The starting design was a 70-residue minibinder that laid a three-stranded sheet against a HIT family protein from Schlegelella aquatica. All structures here were modeled rather than measured, so every effect on binding should be read as a prediction.

Target sequence: MRLADCELCLQPGGLPVWEGAAWRIVRVADPSFPAFYRVISRAHHREWTDVPPGERRVGMALVEAVEEALRSLLPESKINLASFGNVVAHVHWHVMARFAWDSHFPQPLWGLAQREADEAHLESLVRLLPALDQAVRQAASQAVASSGA

Starting binder sequence: RRLSLARQYEEALRIALRKSPEEAIELARIYRRSQREDPASRIVEIVLDERSNRIFLYYADGSARIIRLA

Folding the sequences together gives this model.
Amino acid sequence: MRLADCELCLQPGGLPVWEGAAWRIVRVADPSFPAFYRVISRAHHREWTDVPPGERRVGMALVEAVEEALRSLLPESKINLASFGNVVAHVHWHVMARFAWDSHFPQPLWGLAQREADEAHLESLVRLLPALDQAVRQAASQAVASSGA
Amino acid sequence: RRLSLARQYEEALRIALRKSPEEAIELARIYRRSQREDPASRIVEIVLDERSNRIFLYYADGSARIIRLA
Repeated sequence: MRLADCELCLQPGGLPVWEGAAWRIVRVADPSFPAFYRVISRAHHREWTDVPPGERRVGMALVEAVEEALRSLLPESKINLASFGNVVAHVHWHVMARFAWDSHFPQPLWGLAQREADEAHLESLVRLLPALDQAVRQAASQAVASSGA
Repeated sequence: RRLSLARQYEEALRIALRKSPEEAIELARIYRRSQREDPASRIVEIVLDERSNRIFLYYADGSARIIRLA
């Protein structure tokens, strides 16, 4: 189901990384949080438990796969997992690699900025983005193959 | 709400012209070159971060480039 006034029905929600039957994964173009992904339901569902149980299982496996891919390349990061929906009521999970040097740590992404992010660390992370996307892509494909089998 | 790439470019260019004309020229050169590239090599998103005086250029291949304003 698609709703004509839903941002995530009309737009990808970020830079495309991976596409599956019931879910897609995008990376959010956010200067403060370069390693920031979303696992988005392809069909419009307002609430998590509106998603069919089998699709929910795949969705959570994808969330886990994204986290593991990020941790493998960014072992010093603190992963944040979140699903809200107050602005866009279409099921999506945020998966973010956070760092003590980022502009907001330990605040959530909607909190007050705490510092200027360390420039050298930020630039190193930005250079890693293609490798991060590839790791996410591979982990997502693996997770679906394991679930569908 | 996400602006179109053209609108993102126009906004970034307007700010860059005011703050750092040399970097605005560089932004314009990079953007025009990108419009001639294969889709897989093009800029797909431009984000101006005014707090840090940076422009982030995101490419279809997942890479990014940073232009620092003065």

On the binder's first strand, Glu45 lay against target Ala29, while Val47 and Asp49 met target Pro31 in the same loop. Binder Arg51, between the first two strands, hydrogen-bonded to target Ser32. From the second strand, Phe56 also rested on Pro31, and Tyr58 covered target Leu15 and Ala29. On the third, the Gly62 backbone hydrogen-bonded to target Arg27, and Arg68 formed a salt bridge with Glu119 in a target helix. This design served as the current lead until a variant improved on it.

Trial 1 introduced p.Phe56Gln, which was predicted to weaken binding. The second-strand phenylalanine had rested on target Pro31, and the glutamine variant could not be placed reliably. A polar amide was probably a poor replacement for an aromatic face against the proline ring.

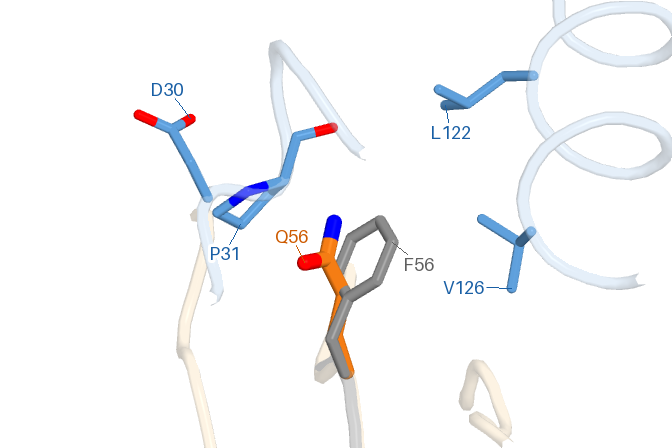
The p.Phe56Gln variant overlaid on the earlier pose near target Asp30, Pro31, Leu122 and Val126, with the old side chain gray, the new one orange and target residues blue. In every panel, a dashed line is a polar contact in that particular model; only those that persist from model to model count as bonds in the text.

In trial 2, p.Arg68Met decreased predicted affinity. Methionine kept much of the length of this third-strand arginine but lacked the charge that paired with target Glu119. The binding pose became uncertain, suggesting that reach alone was insufficient.

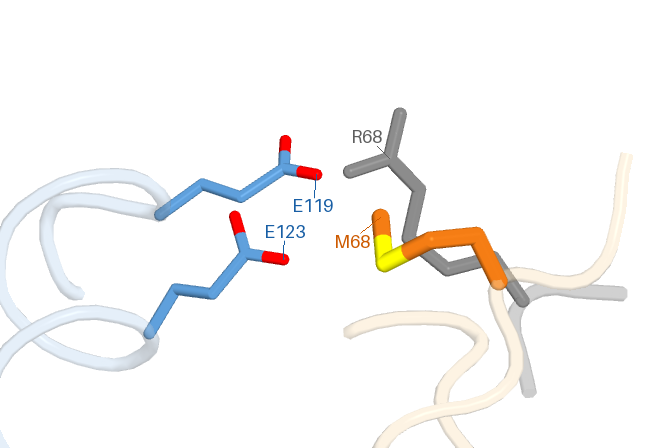
The p.Arg68Met substitution beside target Glu119 and Glu123.

Trial 3 tested p.Gly62Trp, and the predicted effect was negative. Gly62 had engaged target Arg27 through its backbone, whereas tryptophan left no dependable pose. The large ring may have crowded that close approach, or the chain may have needed a conformation that glycine adopts most easily.

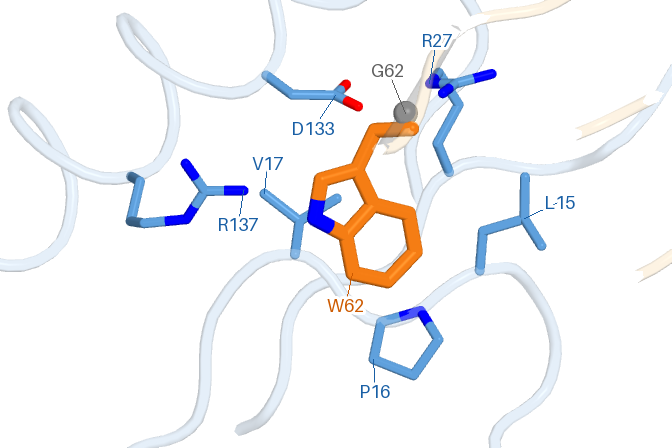
The p.Gly62Trp substitution among target Leu15, Pro16, Val17, Arg27, Asp133 and Arg137.

The p.Arg68Val variant of trial 4 was predicted to bind more weakly. Valine generally suits a strand, but it could neither span the same distance to target Glu119 nor form a salt bridge. The model found no convincing placement for the binder.

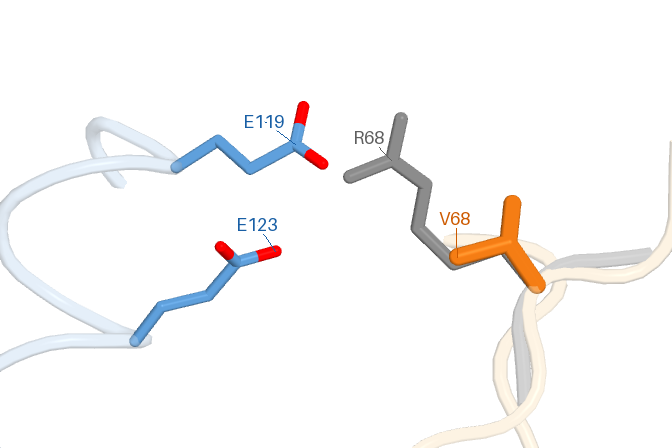
The p.Arg68Val variant overlaid on the earlier pose, with target Glu119 and Glu123.

Trial 5 made p.Asp61Leu, which was predicted to diminish binding. This loop aspartate had only grazed target Pro130, so the contacts did not explain why the pose became doubtful. Aspartate often stabilizes tight turns, and leucine may have unsettled the one leading into Gly62.

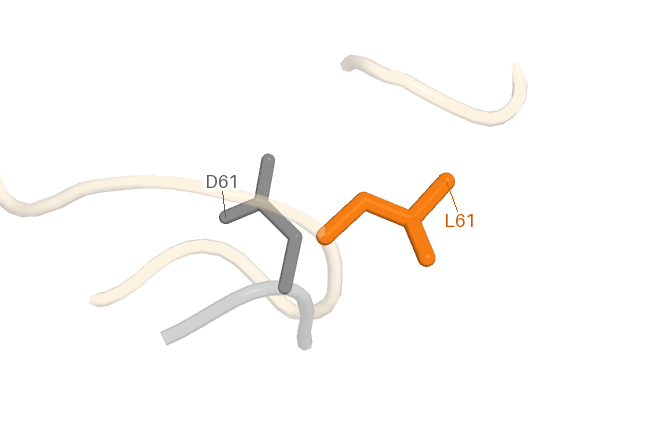
The p.Asp61Leu variant overlaid on the earlier pose, with no target residue close enough to draw.

With p.Arg68Leu in trial 6, predicted affinity decreased. The salt bridge to target Glu119 was no longer possible, and the complex was poorly defined. As with methionine and valine, a hydrophobic side chain appeared mismatched to this acidic part of the helix.

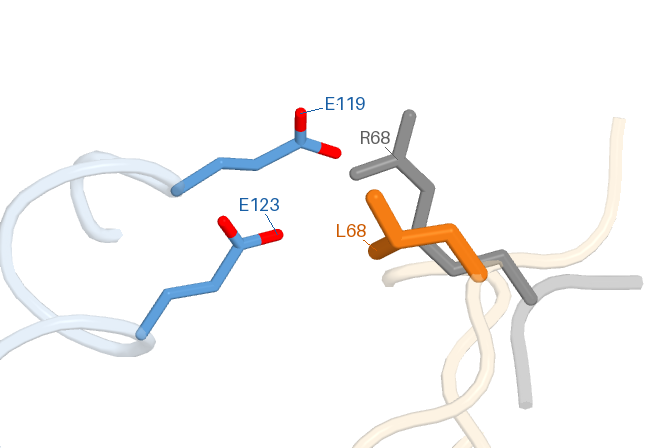
The p.Arg68Leu substitution facing target Glu119 and Glu123.

In trial 7, p.Tyr58Phe was predicted to weaken binding. The second-strand tyrosine had covered target Leu15 and Ala29, and removing just its hydroxyl left the pose unresolved. No hydrogen bond to the target had been identified for that group, so its apparent value went unexplained.

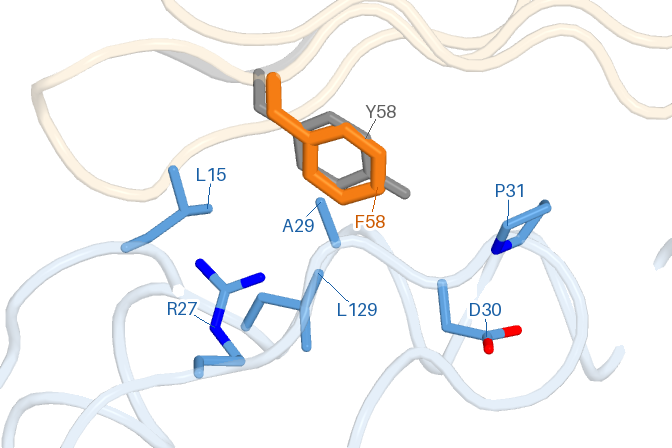
The p.Tyr58Phe substitution with target Leu15, Arg27, Ala29, Asp30, Pro31 and Leu129.

For p.Arg54Val, in trial 8, the predicted effect was negative. Arg54, on the second strand, had made only glancing contact with target Glu119 and Leu122, yet the valine variant had no reliable placement. A positive charge near the glutamate may have helped even without a close pairing.

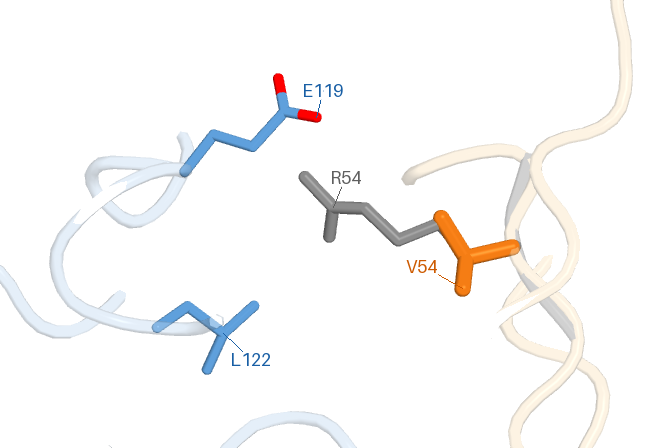
The p.Arg54Val variant overlaid on the earlier pose, with target Glu119 and Leu122.

Trial 9 brought in p.Gly62Ile and gave a variant predicted to bind more weakly. Where glycine had made a backbone hydrogen bond to target Arg27, isoleucine yielded no trustworthy arrangement. Together with the tryptophan result, this suggested little tolerance for bulk at the start of the third strand.

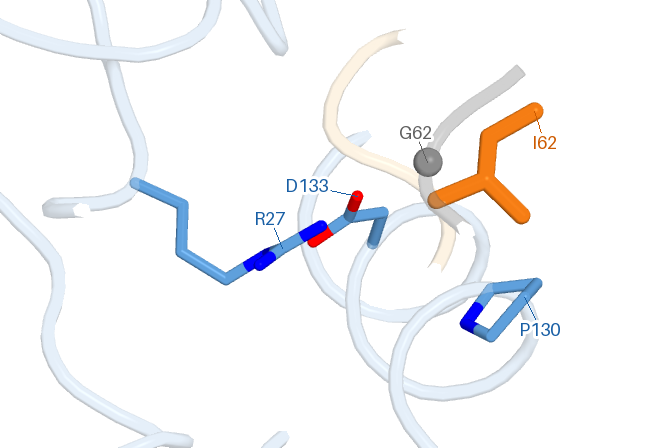
The p.Gly62Ile variant overlaid on the earlier pose, with target Arg27, Pro130 and Asp133.

In trial 10, p.Val44Ile was predicted to diminish binding. The first-strand valine had merely brushed target Leu15, and one added carbon left the binder's position uncertain. So faint a contact offered no clear explanation.

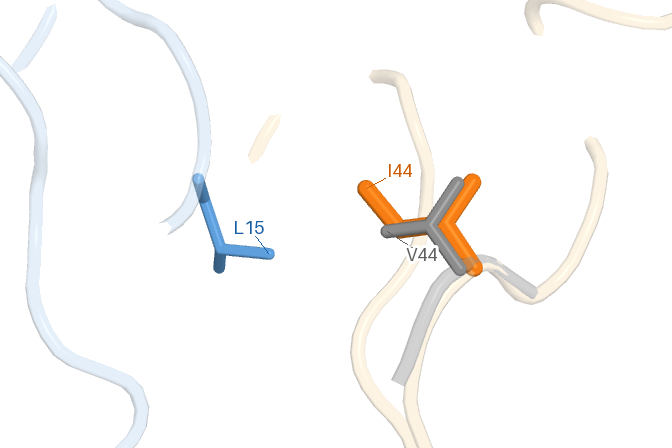
The p.Val44Ile substitution near target Leu15.

Trial 11 introduced p.Ala64Val, which was predicted to strengthen binding. The third-strand alanine had scarcely reached target Val126 and Leu129, whereas valine sat firmly against Val126. Its branched side chain probably filled spare room next to the hydrophobic face of the helix while also suiting the strand. This variant became the current lead.

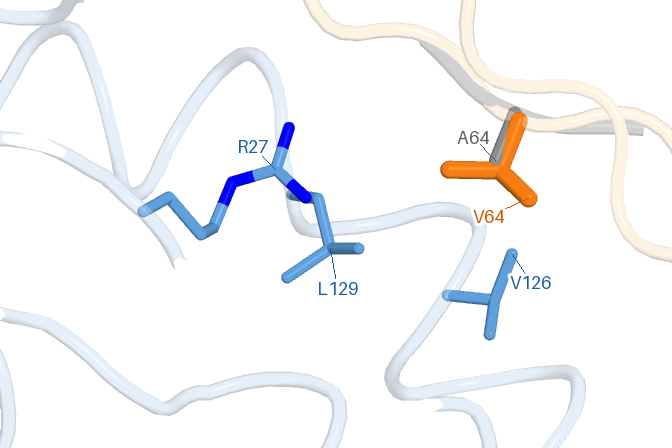
The p.Ala64Val substitution with target Arg27, Val126 and Leu129.

In trial 12, p.Arg54Asn decreased predicted affinity sharply. In the current lead, Arg54 now lay against target Glu119 and formed a salt bridge with it. Short, neutral asparagine could not reproduce that pairing, which plausibly explained why the pose became unreliable.

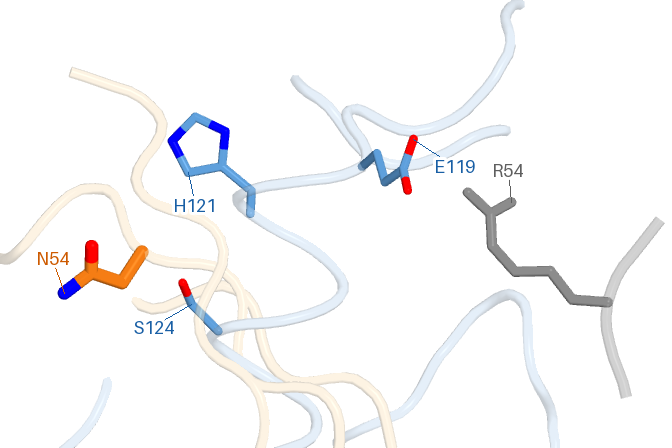
The p.Arg54Asn variant overlaid on the earlier pose, with target Glu119, His121 and Ser124.

Trial 13 tested p.Arg51Ala, and the variant was predicted to bind more weakly. In the current lead, this loop arginine only skimmed target Ala113 and Glu116, and alanine kept no persistent contact. The long, charged side chain may have supplied a loose attraction at the interface's edge.

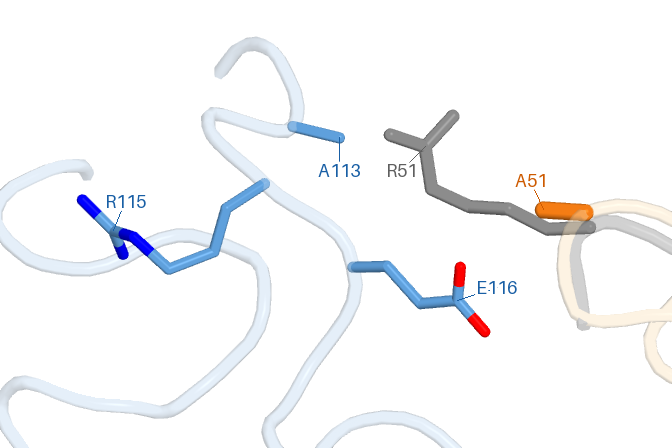
The p.Arg51Ala substitution near target Ala113, Arg115 and Glu116.

With p.Phe56Trp in trial 14, predicted affinity increased. Phenylalanine had rested on target Pro31; tryptophan kept that contact and also reached Pro34, Leu122 and Val126. The larger ring system thus spanned the target's loop and helix, probably burying more hydrophobic surface, in keeping with the opposite result for glutamine. The current lead now carried both Trp56 and Val64.

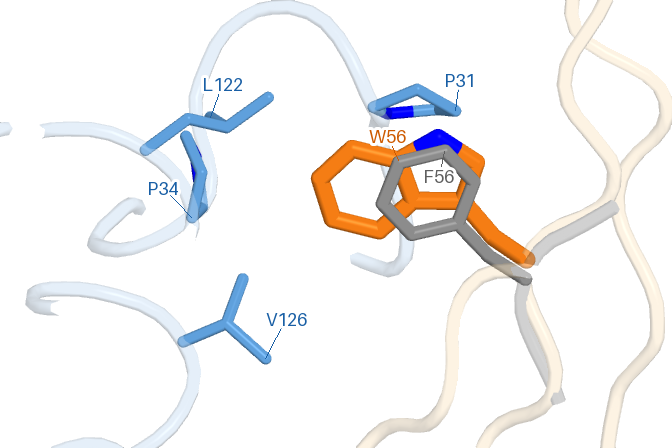
The p.Phe56Trp substitution among target Pro31, Pro34, Leu122 and Val126.

Trial 15 made p.Arg54Phe, which was predicted to weaken binding greatly. Arg54 was back to fleeting contact with target Glu119 and Leu122 in the current lead, yet phenylalanine left no credible pose. With branched, polar and aromatic replacements all faring poorly, the missing positive charge was the likeliest common cause.

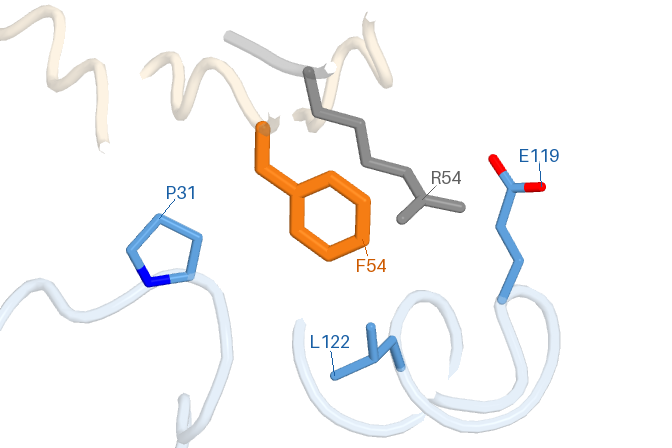
The p.Arg54Phe substitution with target Pro31, Glu119 and Leu122.

The predicted effect of p.Asp49Asn in trial 16 was strongly negative. The first-strand aspartate had lain against target Pro31, and the similarly shaped asparagine left the complex ill defined. That contact did not account for so large a loss. The carboxylate may instead have organized the adjoining binder loop or its arginines.

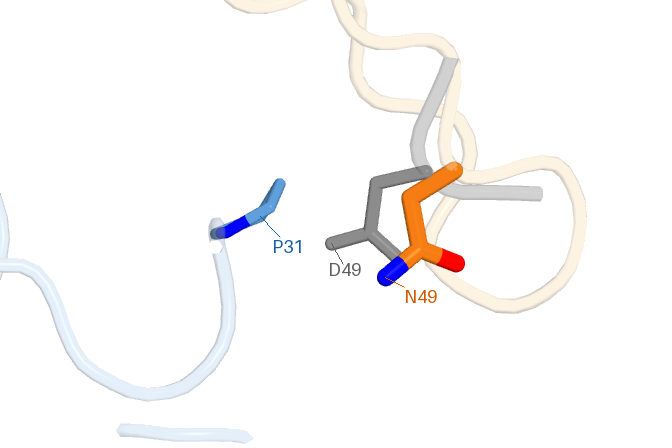
The p.Asp49Asn variant overlaid on the earlier pose, with target Pro31.

In trial 17, p.Glu45Asn was predicted to diminish binding substantially. Glu45 had reached from the first strand to target Ala29, while asparagine made no lasting contact with the target. Its shorter reach fitted that loss, although the lost charge or asparagine's poorer fit to a strand could also have contributed.

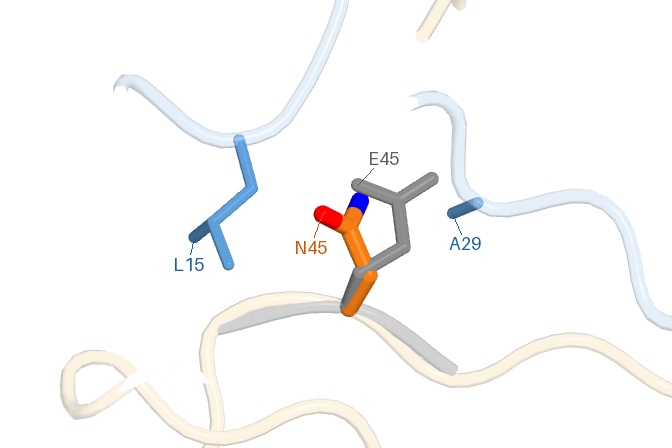
The p.Glu45Asn substitution near target Leu15 and Ala29.

Trial 18 introduced p.Arg68Asn, and predicted affinity decreased. In the current lead, Arg68 formed salt bridges with target Glu119 and Glu123, whereas asparagine only grazed Glu119. Polarity served no better than the earlier hydrophobic choices, pointing to a need for positive charge on a long side chain.

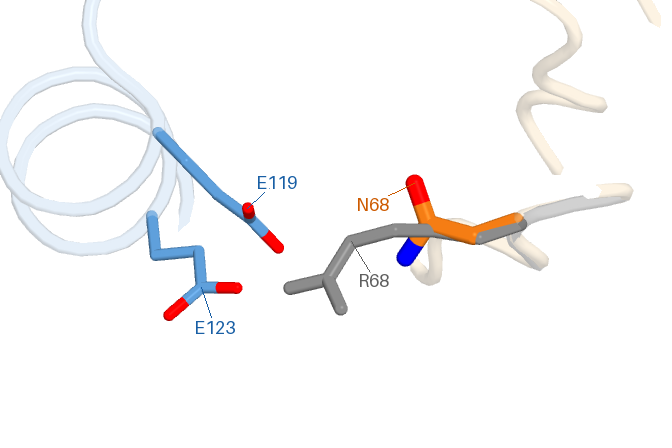
The p.Arg68Asn substitution facing target Glu119 and Glu123.

In trial 19, p.Ser52Thr was predicted to boost binding. The loop serine had made marginal contact with target Glu116, and threonine had no consistent target contact at all. Neighboring binder Arg51, however, gained a hydrogen bond to target Ser103. The benefit may therefore have been indirect, with the branched threonine shaping the loop and redirecting the arginine. The substitution was kept.

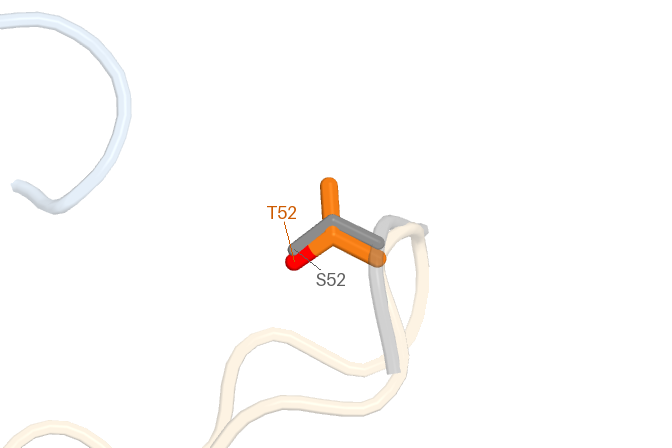
The p.Ser52Thr substitution, with no target residue close enough to draw.

The best design overall combined p.Ala64Val, p.Phe56Trp and p.Ser52Thr. It was predicted to bind far more tightly than the starting design, and its interface was modeled with confidence.

Final binder sequence: RRLSLARQYEEALRIALRKSPEEAIELARIYRRSQREDPASRIVEIVLDERTNRIWLYYADGSVRIIRLA

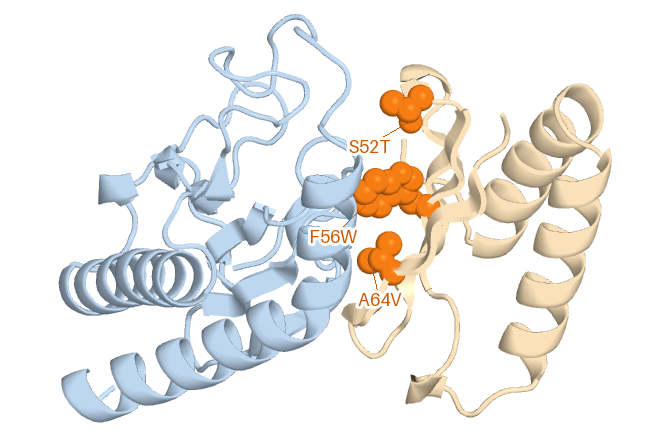
The whole final complex, with the target pale blue, the binder pale orange and the side chains that differ from the start as orange spheres.

For this target, the predictions favored a hydrophobic center with charged residues around it. At the center, binder position 56 did best with a large aromatic, tryptophan, joining target Pro31 and Pro34 to Leu122 and Val126, and position 64 with a compact valine against Val126. Binder Val47 and Asp49 also met Pro31, Tyr58 covered target Leu15 and Ala29, and Gly62 offered its backbone to target Arg27. Along the acidic side of the helix, the predictions favored arginine at binder position 54, for Glu119, and at 68, for Glu119 and Glu123. In the binder loop, they favored Arg51, reaching target Ser103 and Ala113, with threonine beside it.

The predictions disfavored uncharged replacements for those arginines, a polar amide at 56, bulk at 62 and removal of the Tyr58 hydroxyl. They also favored leaving binder Val44, Glu45, Asp49 and Asp61 in place. Glu45 and Asp49 were especially sensitive to asparagine, even though Glu45 was not among the final model's main contacts, so a sparse set of contacts was a poor reason to treat a position as free to change.